Student: The target is an archaeal inorganic diphosphatase.

Target sequence: MSQPLYVIGHQQPDTDAVCSALAYAWLKQSQEVDAVPARAGEVNPETQFVLNFWSVQTPPLLEDAATERLILVDHNEYSQTVPGAREAEIVEIVDHHRIGDVTTSNPIFFRNEPVGSTATILTHLYDEADEPIDSETAGLLLSGLLSDTVVLRSPTTTDTDRVVAERLAETAGVEIETYGKDLLQQKSKLGNKSPREMVLGDFKEFEFGSHHVGIGQVETVTPEAVLEQQAVVLAAMDDIVDEREFTTLLLLVTDLLDEDSTVLVAGDYTDTVADALDTTFTDQKAFLPGVMSRKKQVVPSLEDAFS

Starting minibinder sequence: MDKLHKEIITANHKGKQYRAFVFIRLENDGFYVKLTKYKGPVILDKKLPDDFDSYESVVEEMAKVFKKYIEENE

Predicted starting complex, target first:
């Protein structure tokens, strides 16, 4: 028999990537397409909690996609795609991120919407196909949606996400707030992460004009667990600044329950950062009320100030 | 694949309905079939014996295979 069509999320997959791969593969199967779900990396503790809760088997790892046929979900950049994707046939893309650098030899189905999760888009694709969403599929889609939107608290959340989440929760037989709290607890587990791992665990680098700026983020329900270690975290940040030659390095310690952040800063230009974020640093620390999204609430102001 | 036949089949067991999809390709040397449980594993993927003369006869055999699989695994 011919090779299947792999439905796959990005490397270092999050809950939306894994759950969207499963749900879209299952939609394709209902349409008599030989599609199977796959993952491009290990599932994280949040995703494992979701798969266990809904009694869904972890999709198999695809280590090398060369010569395979792919549907990409939740990403559209080669740097994020399964190894070998440049030598694969990409047949569809379903995503909610900016348009990246993936190219194809033929026209494809490309669905991209500015909503809070890929799972939101897939819920609509199920409707467009007249395919009912059963309780397990609703649970997976809801989990991807709630993970990406931080239980509808993130600034990336749209009205579409809210409507879809309510519908999925009803079908799945769960309450958004109760299930969402369980999900946030999994997302916030810090374990035995070193200070350096806290800074670099969710980390992005930027070139703003001539300045090299790093921004890490820790999302947690217990920000005190990070801030009690503030001195060693700042020391690690200083080391990273020197090692990678950053102009400025920030770590956002985001309180998922209070929906605020505390920012730690290292390097130079701290007055510029303070002005950009409308704050004042004391002992390399500042409070950012209402700030949860690095992309929407921090990066634009820093880019403007440093460019 | 002009010669690819596709079909969804069902099996009932202990009051629950299960689905599988069947892909059948007819080649010069006979029928090739892939049977996959919906949301589950590939149950069978092979060339069939020369005993089959139609897509319908293959689907009927795959329905039996799927029912037995469900009875043994659910």
């Amino acid at each position: 028999m011919s090779q299947p069509l792999y439905v796959i999320g990005h490397q270092q997959p999050d809950t939306d990537a894994v759950c969207s791969a499963l749900a879209y593969a299952w939609l394709k199967q209902s349409q008599e397409v030989d599609a199977v779900p796959a993952r491009a990396g290990e599932v994280n503790p949040e995703t494992q909690f979701v798969l266990n809760f809904w009694s869904v088997q972890t999709p198999p790892l695809l280590e090398d996609a060369a010569t395979e046929r792919l549907i990409l979900v939740d990403h559209n950049e080669y740097s994020q795609t399964v190894p070998g994707a440049r030598e694969a046939e990409i047949v569809e893309i379903v995503d909610h991120h900016r348009i990246g650098d993936v190219t194809t030899s033929n026209p494809i189905f490309f669905r991209n919407e500015p909503v809070g999760s890929t799972a939101t888009i897939l819920t609509h694709l199920y409707d467009e196909a007249d395919e009912p969403i059963d309780s397990e599929t609703a649970g997976l889609l809801l989990s991807g949606l709630l993970s990406d939107t931080v239980v509808l608290r993130s600034p990336t959340t749209t009205d579409t996400d809210r409507v879809v989440a309510e519908r999925l929760a009803e079908t799945a037989g769960v309450e958004i707030e109760t299930y969402g709290k369980d999900l946030l607890q999994q997302k916030s587990k810090l374990g035995n992460k070193s200070p350096r791992e806290m800074v670099l665990g969710d980390f992005k680098e930027f070139e703003f004009g001539s300045h090299h700026v790093g921004i890490g983020q820790v999302e947690t329900v217990t920000p005190e667990a990070v801030l009690e270690q503030q001195a060693v975290v700042l020391a690690a940040m200083d080391d990273i600044v020197d090692e990678r030659e950053f102009t400025t390095l920030l770590l956002l310690v985001t309180d998922l329950l209070d929906e605020d952040s505390t920012v730690l800063v290292a390097g130079d230009y701290t007055d510029t950062v303070a002005d950009a974020l409308d704050t004042t640093f004391t002992d390399q620390k500042a409070f950012l009320p209402g700030v949860m999204s690095r992309k929407k609430q921090v990066v634009p102001s820093l880019e403007d100030a440093f460019s | 694949m002009d010669k690819l036949h596709k079909e969804i089949i069902t099996a009932n067991h202990k009051g629950k309905q299960y689905r599988a999809f069947v892909f059948i390709r007819l080649e010069n040397d006979g029928f090739y079939v892939k049977l996959t449980k919906y949301k589950g594993p590939v149950i069978l993927d092979k060339k069939l014996p020369d005993d089959f003369d139609s897509y319908e006869s293959v689907v009927e055999e795959m329905a039996k295979v799927f029912k037995k699989y469900i009875e043994e695994n659910e």

Tutor: All the structures and binding effects we discuss are computed, and none is measured.

Student: What does the binder substitution Y38→A do?

Tutor: It is strongly disfavored by the calculation. In the starting design, Y38 sits in a loop and rests against the target's W26 and Q29. With alanine there, the binder has no reliable placement. A methyl group cannot cover the same surface as a ring, so the lost packing is the likely cause. The starting design remains the current lead.

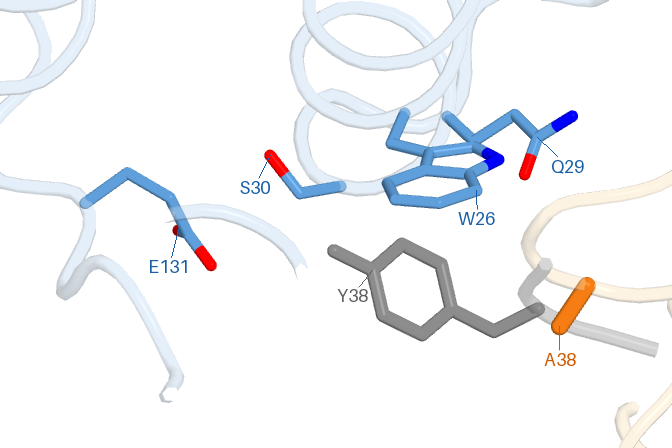
Y38→A, with the old side chain in gray, the new one in orange, and target residues W26, Q29, S30 and E131 in blue. Dashes in these pictures mark polar contacts in a single prediction; the text follows the consensus of the predictions, so the two can differ.

Student: What about I8→T?

Tutor: Predicted binding is improved. On the binder's first strand, I8 lies against target S30 and E32. Threonine instead hydrogen-bonds with E32, including through the backbone, and the binder's F21 gains contact with target S30. A small polar side chain seems a better neighbor for that glutamate than a hydrocarbon. This design becomes the current lead.

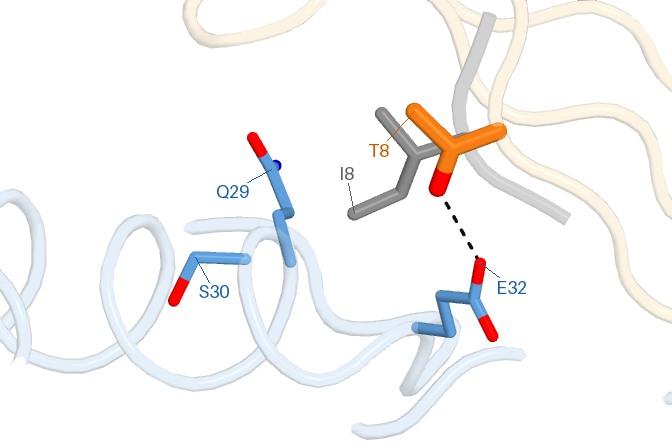
I8→T beside target residues Q29, S30 and E32.

Student: How does F21→L fare?

Tutor: It is predicted to be harmless, with no clear gain. F21, on the second strand, touches target Q29 and S30, while leucine keeps only S30 and the binder shifts. Binder K6 gains a hydrogen bond to the backbone of target S30 and a salt bridge to target E131. However, binder T8 loses its hydrogen bonds to target E32, and binder F23 trades target D34 for S30. These changes may roughly cancel. The current lead keeps F21.

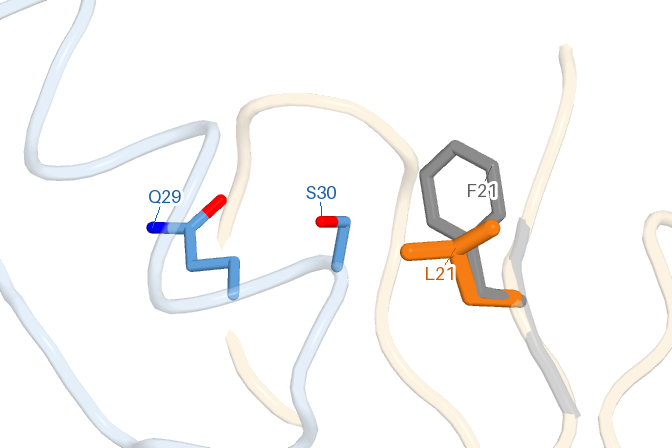
F21→L near target Q29 and S30, with the old binder laid onto the new pose.

Student: The next step is Y38→F. What happens?

Tutor: Predicted binding is essentially unchanged. Phenylalanine meets target W26 and Q29 just as tyrosine does. Together with the alanine result, this suggests that the ring matters and the hydroxyl is dispensable. Y38 stays.

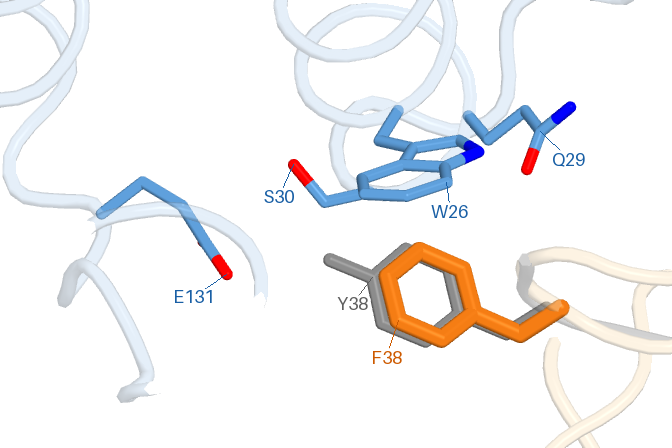
Y38→F with target residues W26, Q29, S30 and E131.

Student: And Y32→I + K34→V?

Tutor: The pair is predicted to destabilize the complex greatly. Both positions are on the binder's third strand. Y32 only grazes target M1, whereas K34 lies against target M1 and D34 and forms a salt bridge with that aspartate. After the change, no dependable binding arrangement emerges. Losing the charge pair is a plausible cause, though this step cannot separate the substitutions. Neither is kept.

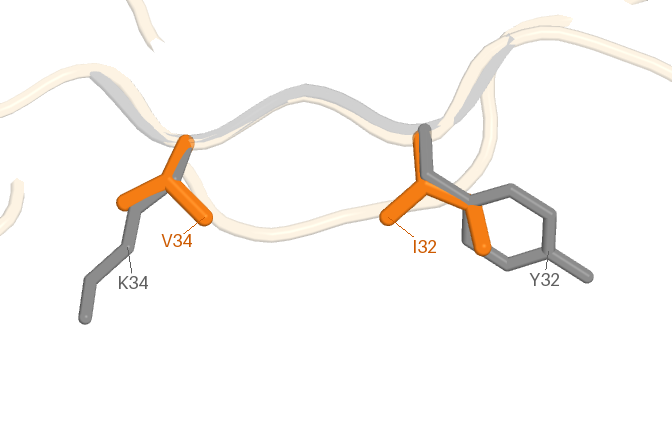
Y32→I + K34→V, with the old binder laid onto the new pose and no target residue close enough to draw.

Student: What comes of L4→E + T36→L?

Tutor: Together they are predicted to be helpful. Position 4, on the first strand, makes no lasting target contact as either residue. T36, on the third strand, has none either, but leucine there reaches target Q29. The longer nonpolar side chain may fill unused space, although the gain cannot be assigned to one substitution. Both enter the current lead.

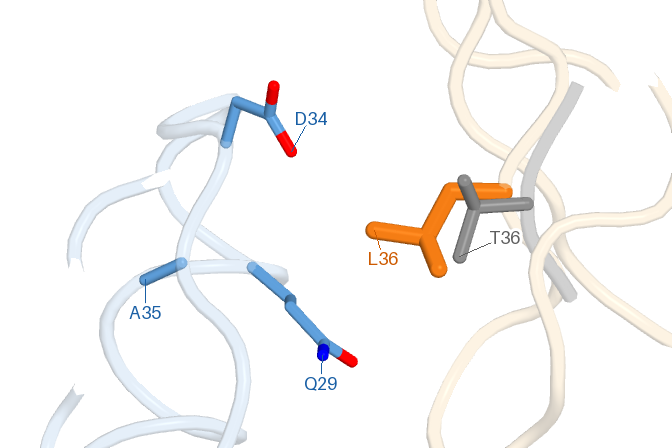
T36→L near target residues Q29, D34 and A35.

Student: What does Y32→F do?

Tutor: It leaves predicted binding about where it was. Either ring merely brushes target M1, so the hydroxyl appears to add little. The current lead retains Y32.

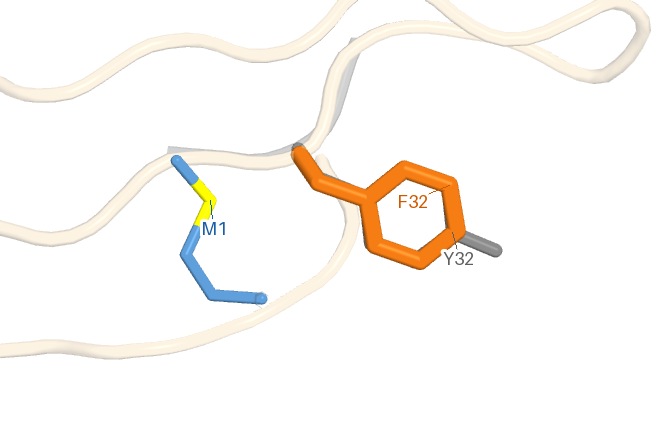
Y32→F beside target M1.

Student: How about F23→T + K34→A?

Tutor: Predicted binding is sharply reduced. F23, on the second strand, covers the target loop residues E32, V33 and D34, while binder K34 contacts target M1 and pairs with D34. With both shortened, the binder cannot be placed with confidence. Removing a broad ring and a positive charge probably strips away much of its hold on that loop, but their shares are unknown. The pair is dropped.

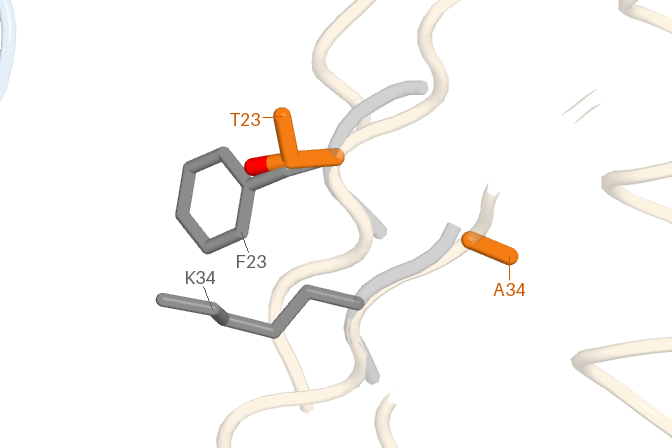
F23→T + K34→A, with the old binder laid onto the new pose and no target residue near enough to show.

Student: What happens with F21→L on the current lead?

Tutor: Here it is favored by the calculation. Phenylalanine touches target Q29 and S30, whereas leucine sits against Q29 and E32. The same substitution was neutral before L4→E + T36→L, so context appears to matter. Binder L36 also touches target Q29, and the two leucines may fit well together, though the contacts do not establish that. L21 is carried forward.

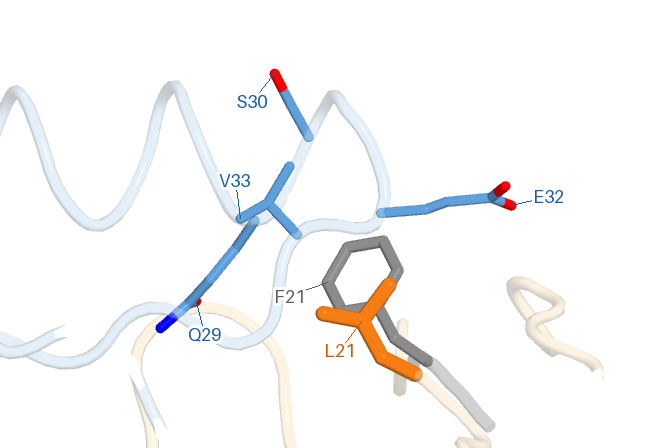
F21→L among target residues Q29, S30, E32 and V33.

Student: And the step Y32→T + K37→S?

Tutor: The calculation has no real preference. Before and after, these third-strand positions only skim the target, 32 at M1 and 37 at Q29. Binder Y38 loses its contact with target W26, at no evident overall cost. Neither long side chain seems essential, but the current lead stays as it is.

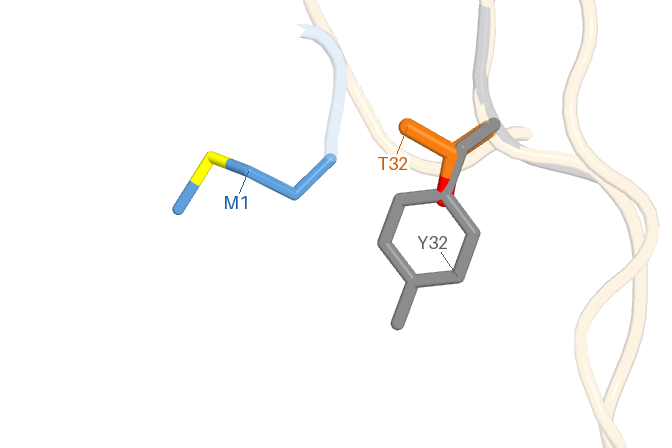
Y32→T beside target M1.

Student: What about K34→Y?

Tutor: It is predicted to be very harmful. Lysine offers packing against target M1 and D34 plus the salt bridge, and with tyrosine the binder finds no convincing position. This substitution isolates position 34, and suggests that a bulky neutral ring cannot replace a flexible, positive partner for the aspartate. K34 is retained.

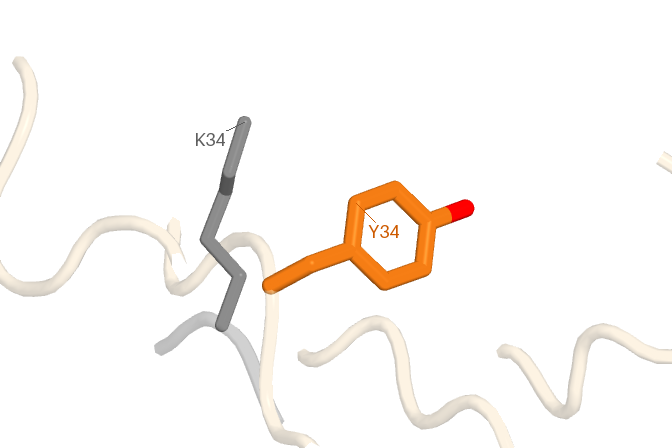
K34→Y, with the old binder laid onto the new pose and no target residue within drawing range.

Student: How does A20→G + L21→Y turn out?

Tutor: The calculation strongly disfavors it. Position 20, on the second strand, has no persistent target contact either way. At 21, leucine's contacts with target Q29 and E32 give way to a tyrosine touching S30 and hydrogen-bonding to E131, and the binder sits differently. Glycine might loosen the strand, or tyrosine might redirect the binder. Neither is adopted.

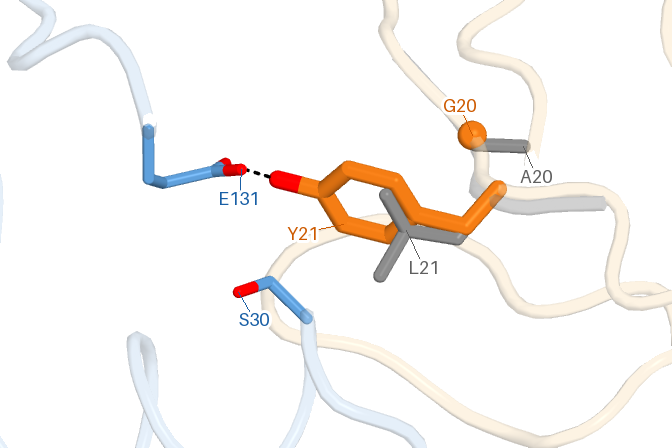
A20→G + L21→Y near target S30 and E131, with the old binder laid onto the new pose.

Student: What is the effect of F23→Y?

Tutor: Predicted binding is reduced. Phenylalanine lies across target E32, V33 and D34, but tyrosine instead touches M1 and hydrogen-bonds to S2. The hydroxyl's need for a polar partner may draw the ring away from the loop, and the new bond apparently does not compensate. F23 stays.

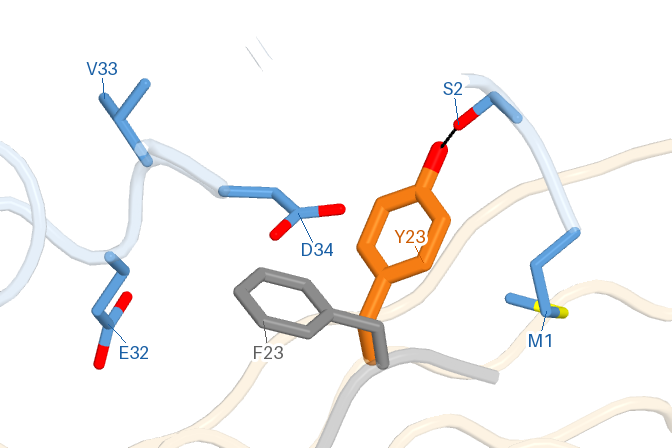
F23→Y with target residues M1, S2, E32, V33 and D34.

Student: And L21→Y + D53→E?

Tutor: This pair is predicted to destabilize the complex severely. Binder position 53, in a loop, makes no steady target contact as either acid. Y21 gives up leucine's contacts with target Q29 and E32, lies against S30 and E131, and hydrogen-bonds to E131, again with the binder repositioned. Tyrosine is the common suspect in both steps containing it, although it never appears alone. Since phenylalanine is tolerated here, the hydroxyl may be the trouble. The current lead is unchanged.

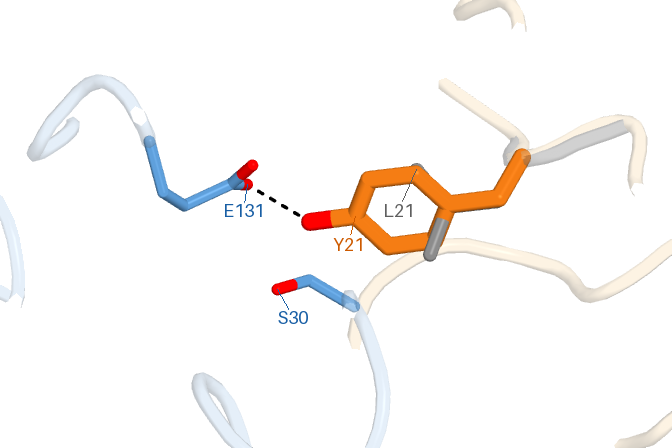
L21→Y near target S30 and E131, with the old binder laid onto the new pose.

Student: Which design is best overall?

Tutor: The one carrying L4→E + I8→T + F21→L + T36→L. The calculation favors it far above the start, and its interface is predicted with confidence.

Final sequence: MDKEHKETITANHKGKQYRALVFIRLENDGFYVKLLKYKGPVILDKKLPDDFDSYESVVEEMAKVFKKYIEENE

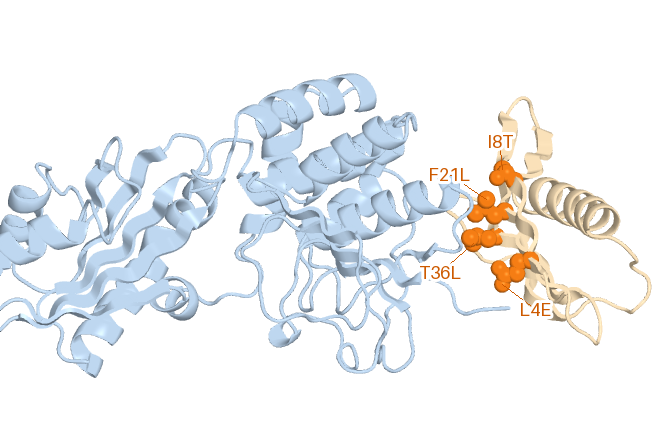
The whole final complex, with the target in pale blue, the binder in pale orange, and side chains that differ from the start as orange spheres.

Student: So what does this target want from a binder?

Tutor: The predictions favor close packing on the target's W26 to D34 stretch, supported by positive charges facing its acidic residues. At the target's E32 to D34 loop, they favor a binder with a small hydrogen-bonding threonine at 8, phenylalanine at 23 and a salt-bridging lysine at 34. Around target Q29, they favor leucine at 21, in a design that also has L36 and E4, and an aromatic ring at 38, either tyrosine or phenylalanine.

In the final model, binder K39 also touches target W26, hydrogen-bonds with Q29 and T137, and forms salt bridges with D134 and E136. Binder K6 and R25 rest on target E32 and M1, respectively. No substitution tests these three positions.

Binder positions 32 and 37 look comparatively tolerant. The predictions argue against removing the ring at 38, replacing the lysine at 34, or placing tyrosine at 23 and probably 21, where a new hydrogen bond comes at the expense of the existing packing.